The target is a winged helix-turn-helix domain-containing protein from Planctomycetota. Its site consists of helical surfaces and a short loop, and the binder is a 123-residue nanobody. All structures and binding effects described here are computed, not measured.

Target sequence: MTTATSTDSATFEMISRIGETAGAIWATLQVDGPMSLSRLVKQIGLPRDQVMQAIGWLAREDKLAFEDNGRNRLVCLREAT

Starting nanobody: QLQLVETGGGLVKPGGSLRLSCVVSGAPLRYLKFAWVRQAPGKELEWVSTIWPLFNRIYYEDSVRGRFTISTDNAKNTLYLQMSSLKPEDTAVYYCARREGPIPGSIDGLGPWGQGTQVTVSS

This is the structural model for those sequences.
């Protein structure tokens, strides 16, 4: 009953998780610098879909850039350190 | 850059307690994962505990479960290890380290490290 029928609670939990995951991605990129999407997912250690949702969140807020270094597309913080 | 500094080690008798501190600078602690590891004289590194503050995920090595408590203070950007019921086999240099990746108990995927703080449990 509680998990299937509580729309407001499930929505708030998911939105909070996306925002918190975005914070983790931001901090990771600040500390480690640019890296590939696959490396970032491994380094964060959360489910891939959850990481991708948070990347979308950061991209929507204009916080990310994506750079091609010839072989890989790198995720970078848009505002340089 | 991310930097970690451990303090709080010392000499303590068996059954005693110590609290280790690890001050983190260069990033907000709550968004990253951290571990305590230790190295006894002549022994290999041993994982002790891992914390992921953002999701309140905490893990302990079996021999310290119930005796050690890992925690954080986000306002001070500081990680703690409260050690109780200390035994001579807990004697080691204790390090805090940033943990990357999903595996909480691995010695791999750690860095940067602090310089370590000595804990000696002896009568």
């Amino acid at each position: 009953m509680t998990t299937a029928t509580s729309t407001d609670s499930a929505t708030f939990e998911m939105i909070s998780r996306i925002g918190e995951t975005a914070g983790a991605i931001w901090a990771t990129l600040q500390v480690d610098g640019p890296m590939s999407l696959s490396r970032l997912v491994k380094q964060i250690g959360l489910p891939r879909d959850q990481v991708m949702q948070a990347i979308g969140w950061l991209a929507r807020e204009d916080k990310l850039a994506f750079e091609d270094n010839g072989r890989n597309r790198l995720v970078c913080l848009r505002e340089a350190t | 850059q991310l930097q970690l500094v451990e303090t709080g080690g010392g000499l303590v008798k068996p059954g005693g307690s110590l609290r280790l501190s690890c001050v983190v600078s260069g990033a907000p602690l709550r968004y990253l994962k951290f571990a305590w590891v230790r190295q006894a004289p002549g022994k290999e590194l041993e994982w002790v505990s891992t914390i992921w503050p953002l999701f309140n995920r905490i893990y302990y090595e079996d021999s310290v479960r119930g005796r050690f408590t890992i925690s954080t203070d986000n306002a001070k950007n500081t990680l703690y290890l409260q050690m109780s019921s200390l035994k001579p086999e807990d004697t080691a240099v204790y390090y805090c380290a940033r943990r990357e990746g999903p595996i909480p108990g691995s010695i791999d995927g750690l860095g940067p490290w602090g310089q370590g703080t000595q804990v000696t449990v002896s009568s």

The site lies between target Glu20 and Gln50, with Gly45 and Leu46 in the loop. Numbering runs sequentially along each chain, not by an antibody scheme. Each mutant is made from and compared with the reference, the best design so far, initially the starting nanobody.

Is the L32M mutant a stronger or weaker binder than the reference?

Result: Weaker, by prediction. Binder Leu32, in CDR1, rests against target Ala27. The mutant has no reliable pose, but flexible methionine may fit this spot less snugly than branched leucine.

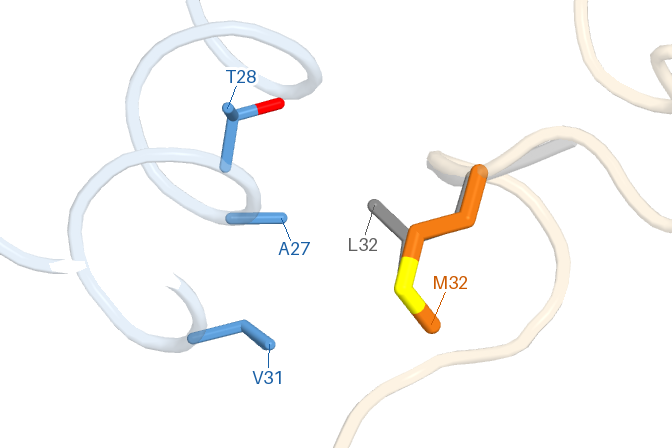
L32M is shown with target Ala27, Thr28 and Val31, the old side chain in gray, the new in orange and the target residues in blue. The close-ups each come from a single predicted structure, whose polar contacts are dashed; the text goes by what most predictions agree on, which may be fewer bonds.

Are P28R, K33L and F55L together an improvement or a regression?

Result: A predicted regression. In the reference, CDR1 Pro28 touches target Trp26, CDR1 Lys33 hydrogen-bonds to the target Ile44 backbone, and CDR2 Phe55 meets target Leu46. Leucine's side chain cannot form that hydrogen bond, but no mutation can be singled out, and the new pose is uncertain.

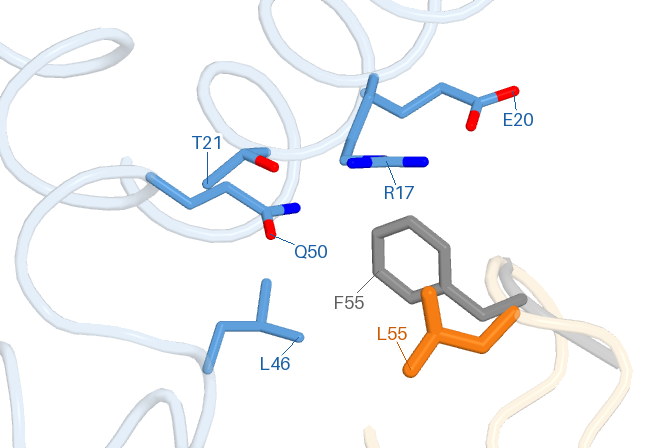
F55L is laid onto the reference pose near target Glu20, Thr21 and Leu46.

Is binding worse or better with Y31S?

Result: Worse, as modelled. Binder Tyr31, in CDR1, covers target Gly23, Ala24 and Ala27. Such small residues leave room for a broad ring, which serine probably cannot replace, though the mutant's placement is unresolved.

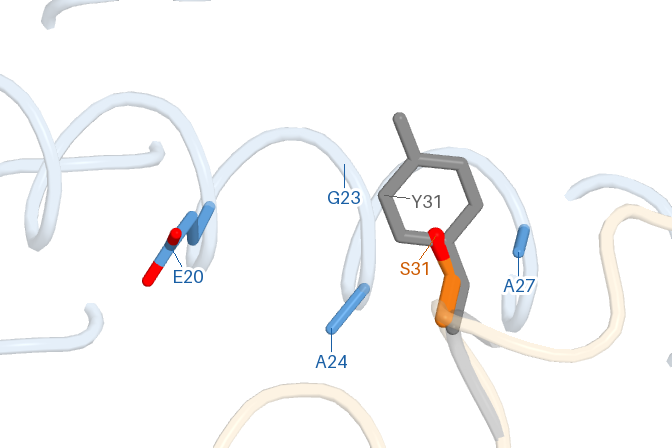
Y31S appears beside target Gly23, Ala24 and Ala27.

In which direction does P102Y push binding?

Result: Nowhere; predicted binding stays about level, and the reference stands. Binder Pro102, in CDR3, only grazes target Lys42 and Gly45. Tyrosine settles against Gly45, but the closer contact brings no evident benefit.

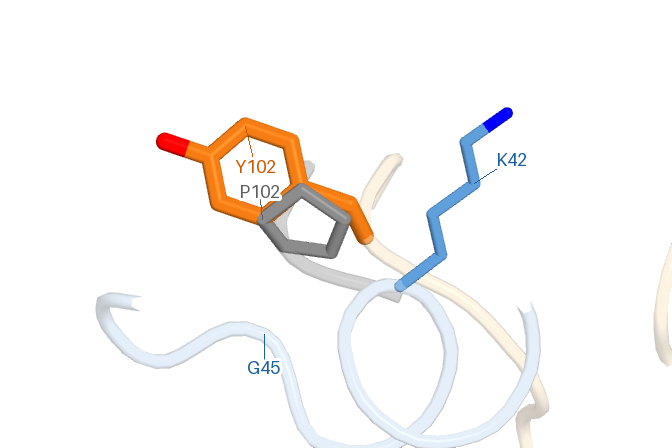
P102Y appears beside target Lys42 and Gly45.

Do L54R, F55N and G101H together rate as positive, negative or null for affinity?

Result: Most likely negative, by prediction. In the reference, CDR2 Leu54 and Phe55 lie against target Glu20 and Leu46, respectively, while CDR3 Gly101 shares a backbone hydrogen bond with target Gln43. Losing nonpolar CDR2 surface may hurt, but the effects are entangled and no dependable pose emerges.

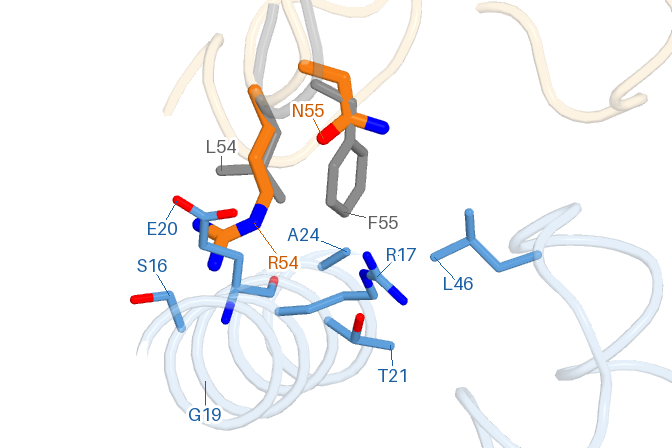
L54R and F55N are laid onto the reference pose near target Glu20, Thr21 and Leu46.

Is the L54N mutant a stronger or weaker binder than the reference?

Result: Weaker, as computed. Binder Leu54 leans on target Glu20, whereas asparagine's contacts cannot be assigned. The two side chains are similar in size, so the position plausibly prefers a nonpolar one.

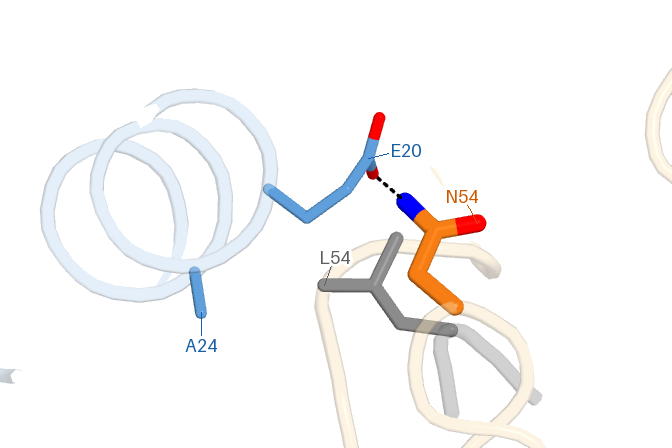
L54N is shown with target Glu20 and Ala24.

For binding, is Y31Q an improvement or a regression?

Result: A modelled regression, with no trustworthy pose. Glutamine is longer than serine yet also falls short of binder Tyr31. This suggests that target Gly23, Ala24 and Ala27 favor a flat ring over polar reach.

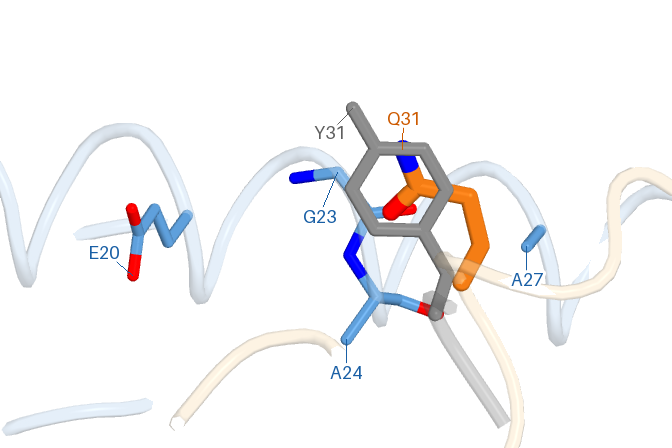
Y31Q is shown with target Gly23, Ala24 and Ala27.

Is binding worse or better with P28Y, L54E and R98E?

Result: Predicted to be worse. Binder Arg98, in CDR3, forms a salt bridge with target Asp32. The new glutamates could repel target Asp32 and Glu20, while tyrosine replaces the proline against target Trp26. Any of these might contribute, and the mutant cannot be placed reliably.

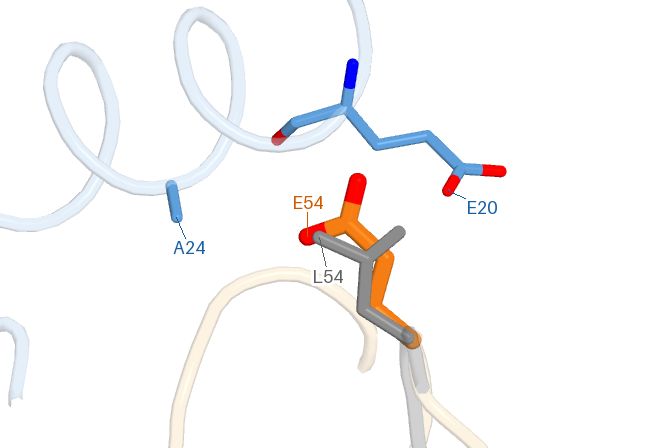
L54E is laid onto the reference pose near target Glu20 and Ala24.

In which direction does G101N push binding?

Result: Upward, by prediction, and this mutant becomes the reference. Binder Gly101's backbone hydrogen bond to target Gln43 disappears, and asparagine makes no lasting target contact. Neighboring Pro102 now rests on Gln43, so the benefit may come indirectly, through the shape of CDR3.

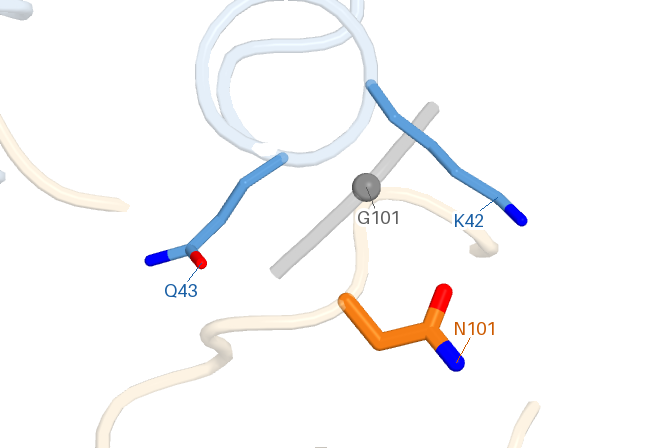
G101N appears beside target Lys42 and Gln43.

Does L54V rate as positive, negative or null for affinity?

Result: Strongly positive, by prediction, so L54V joins G101N in the reference. Valine keeps leucine's contact with target Glu20, and binder Arg30, in CDR1, gains a salt bridge to that glutamate. Binder Tyr31 loses touch with target Ala27. The shorter nonpolar side chain may let the charged pair come together.

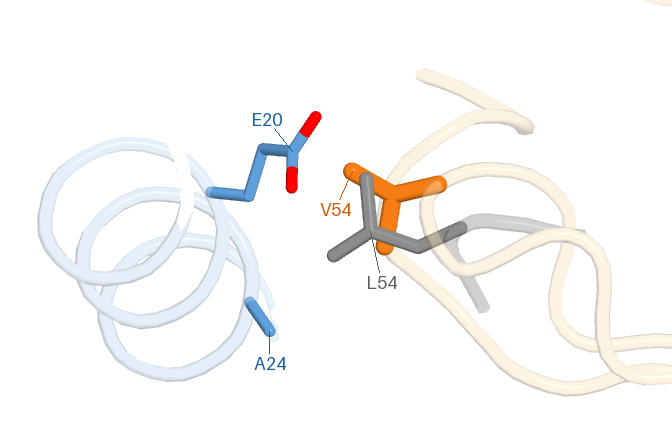
L54V appears beside target Glu20 and Ala24.

Is the mutant with L32F, R98W and E100H a stronger or weaker binder than the reference?

Result: Far weaker, as modelled. In the reference, binder Leu32 touches target Ala27, while CDR3 Arg98 and Glu100 form salt bridges with target Asp32 and Arg39, respectively. Bulky rings may crowd the site and forfeit that charge pairing, but there is no credible pose to confirm it.

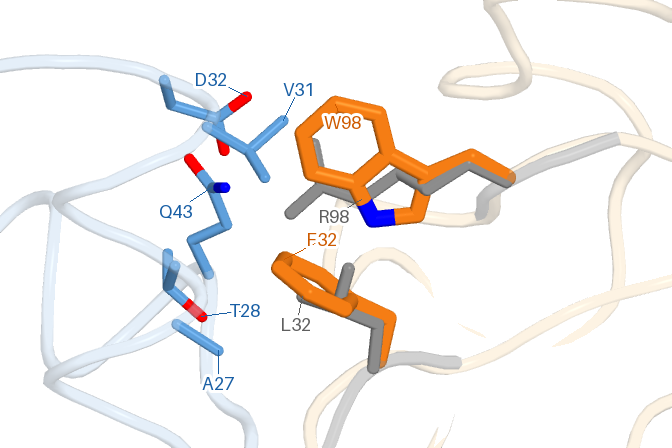
L32F and R98W are laid onto the reference pose near target Ala27, Val31 and Asp32.

Are Y31P, L32Y and R98A together an improvement or a regression?

Result: A large predicted regression, with the pose unresolved. Proline removes the aromatic ring over target Gly23 and Ala24, tyrosine adds bulk near target Ala27, and alanine cannot pair with target Asp32. Their separate costs are unknown.

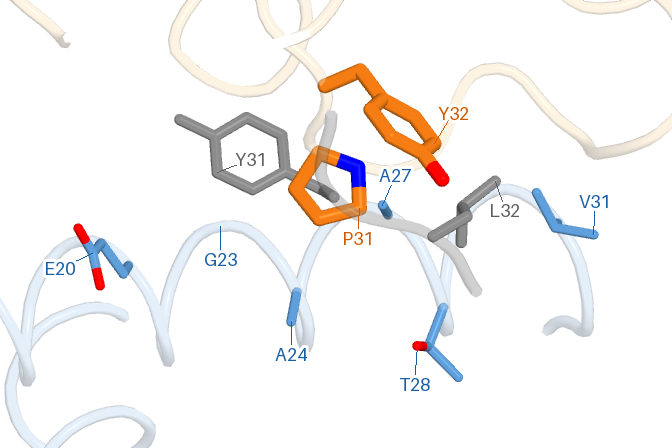
Y31P and L32Y are shown with target Gly23, Ala24 and Ala27.

Is binding worse or better with E100H alone?

Result: Far worse, as computed. Binder Glu100 pairs with target Arg39 and touches Gln43, though it sits near the like-charged target Asp32. With histidine the pose shifts: His100 merely brushes target Glu20, and binder Pro102 leaves Gln43. The lost salt bridge, a poorly fitting ring or both could be responsible.

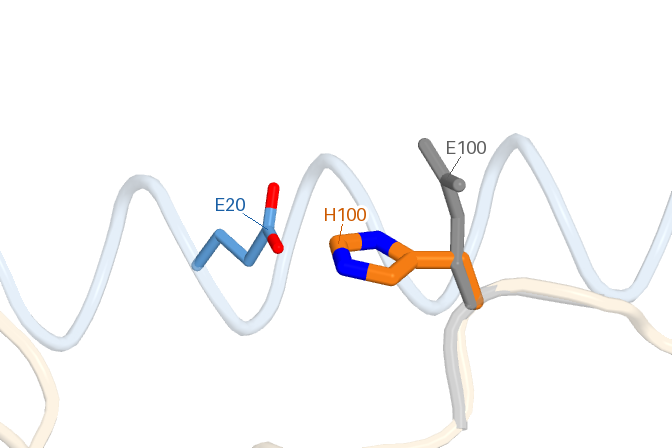
E100H is shown near target Glu20, with the reference binder laid onto the new pose.

In which direction do R30H, K33L and W52R push binding?

Result: Sharply downward, by prediction. Binder His30 loses the salt bridge to target Glu20, and Leu33 loses lysine's hydrogen bonds to the target Gln43 and Ile44 backbone. CDR2 Trp52 lies against target Ile44 and Leu46, whereas arginine hydrogen-bonds to the Ile44 backbone. That bond apparently cannot offset the combined losses.

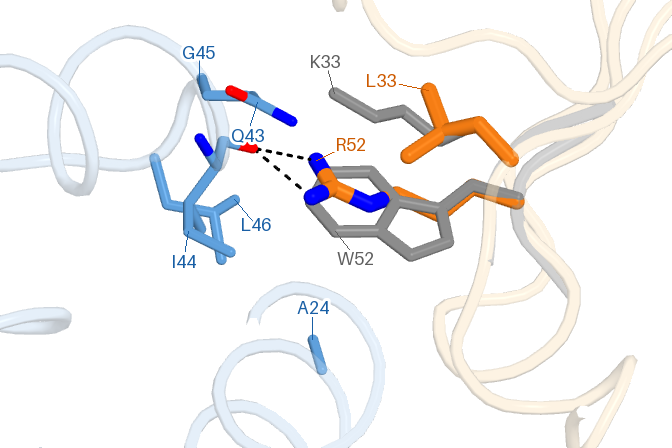
W52R and K33L appear beside target Gln43, Ile44 and Leu46.

Does F55E rate as positive, negative or null for affinity?

Result: Strongly negative, as modelled. In the reference, binder Phe55 spans target Glu20, Thr21 and Leu46. No firm pose emerges for the mutant, but glutamate probably sacrifices nonpolar packing while bringing a negative charge close to Glu20.

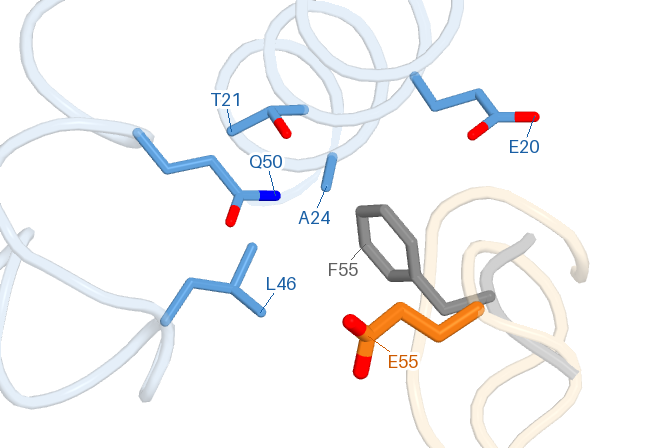
F55E is laid onto the reference pose near target Glu20, Thr21 and Leu46.

Is the mutant with K33R, E100N and I103D a stronger or weaker binder than the reference?

Result: Stronger, by prediction, and all three mutations are kept. Binder Arg33 preserves the hydrogen bonds to the target Gln43 and Ile44 backbone. Binder Asn100 only skims target Asp32 and Gln43, shedding both the salt bridge to Arg39 and the like-charge encounter with Asp32. CDR3 position 103 has no persistent target contact before or after. Relief of repulsion may help, but no mutant isolates it.

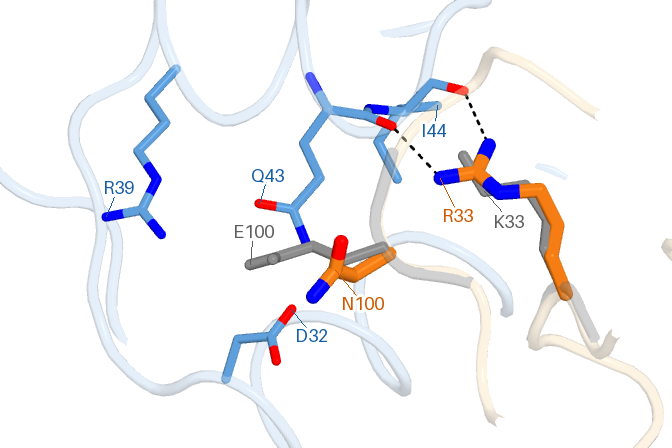
E100N and K33R are shown with target Asp32, Arg39, Gln43 and Ile44.

The best design overall carries K33R, L54V, E100N, G101N and I103D. It is predicted to bind far better than the start, and its interface is modelled with confidence.

Final sequence: QLQLVETGGGLVKPGGSLRLSCVVSGAPLRYLRFAWVRQAPGKELEWVSTIWPVFNRIYYEDSVRGRFTISTDNAKNTLYLQMSSLKPEDTAVYYCARRNNPDPGSIDGLGPWGQGTQVTVSS

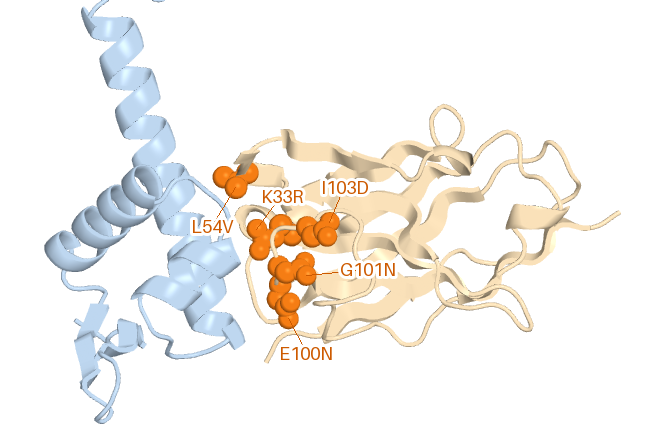
The whole final complex is shown with the target in pale blue, the binder in pale orange and the side chains that differ from the start as orange spheres.

Against this target, the predictions favor nonpolar packing supported by well-placed polar contacts. In CDR1, they favor aromatic Tyr31 over target Gly23 and Ala24, and Leu32 against target Ala27. Binder Pro28 and framework Leu2 also meet target Trp26 and Val31, respectively, though neither is tested alone. In CDR2, they favor compact Val54 against target Glu20, with the rings of Trp52 and Phe55 around target Leu46.

The best design also keeps a long hydrogen-bond donor at binder position 33 for the target Gln43 and Ile44 backbone, and positive Arg98 opposite target Asp32. In CDR3, asparagine is favored at 101 and, alongside K33R and I103D, works at 100. The salt bridges to target Glu20 and Arg39 are not among the final contacts, so neither appears essential.

The predictions argue against serine or glutamine at binder position 31, methionine at 32, asparagine at 54 and histidine at 100. They also suggest avoiding new negative charges that face target Glu20 or Asp32, most clearly glutamate at binder position 55.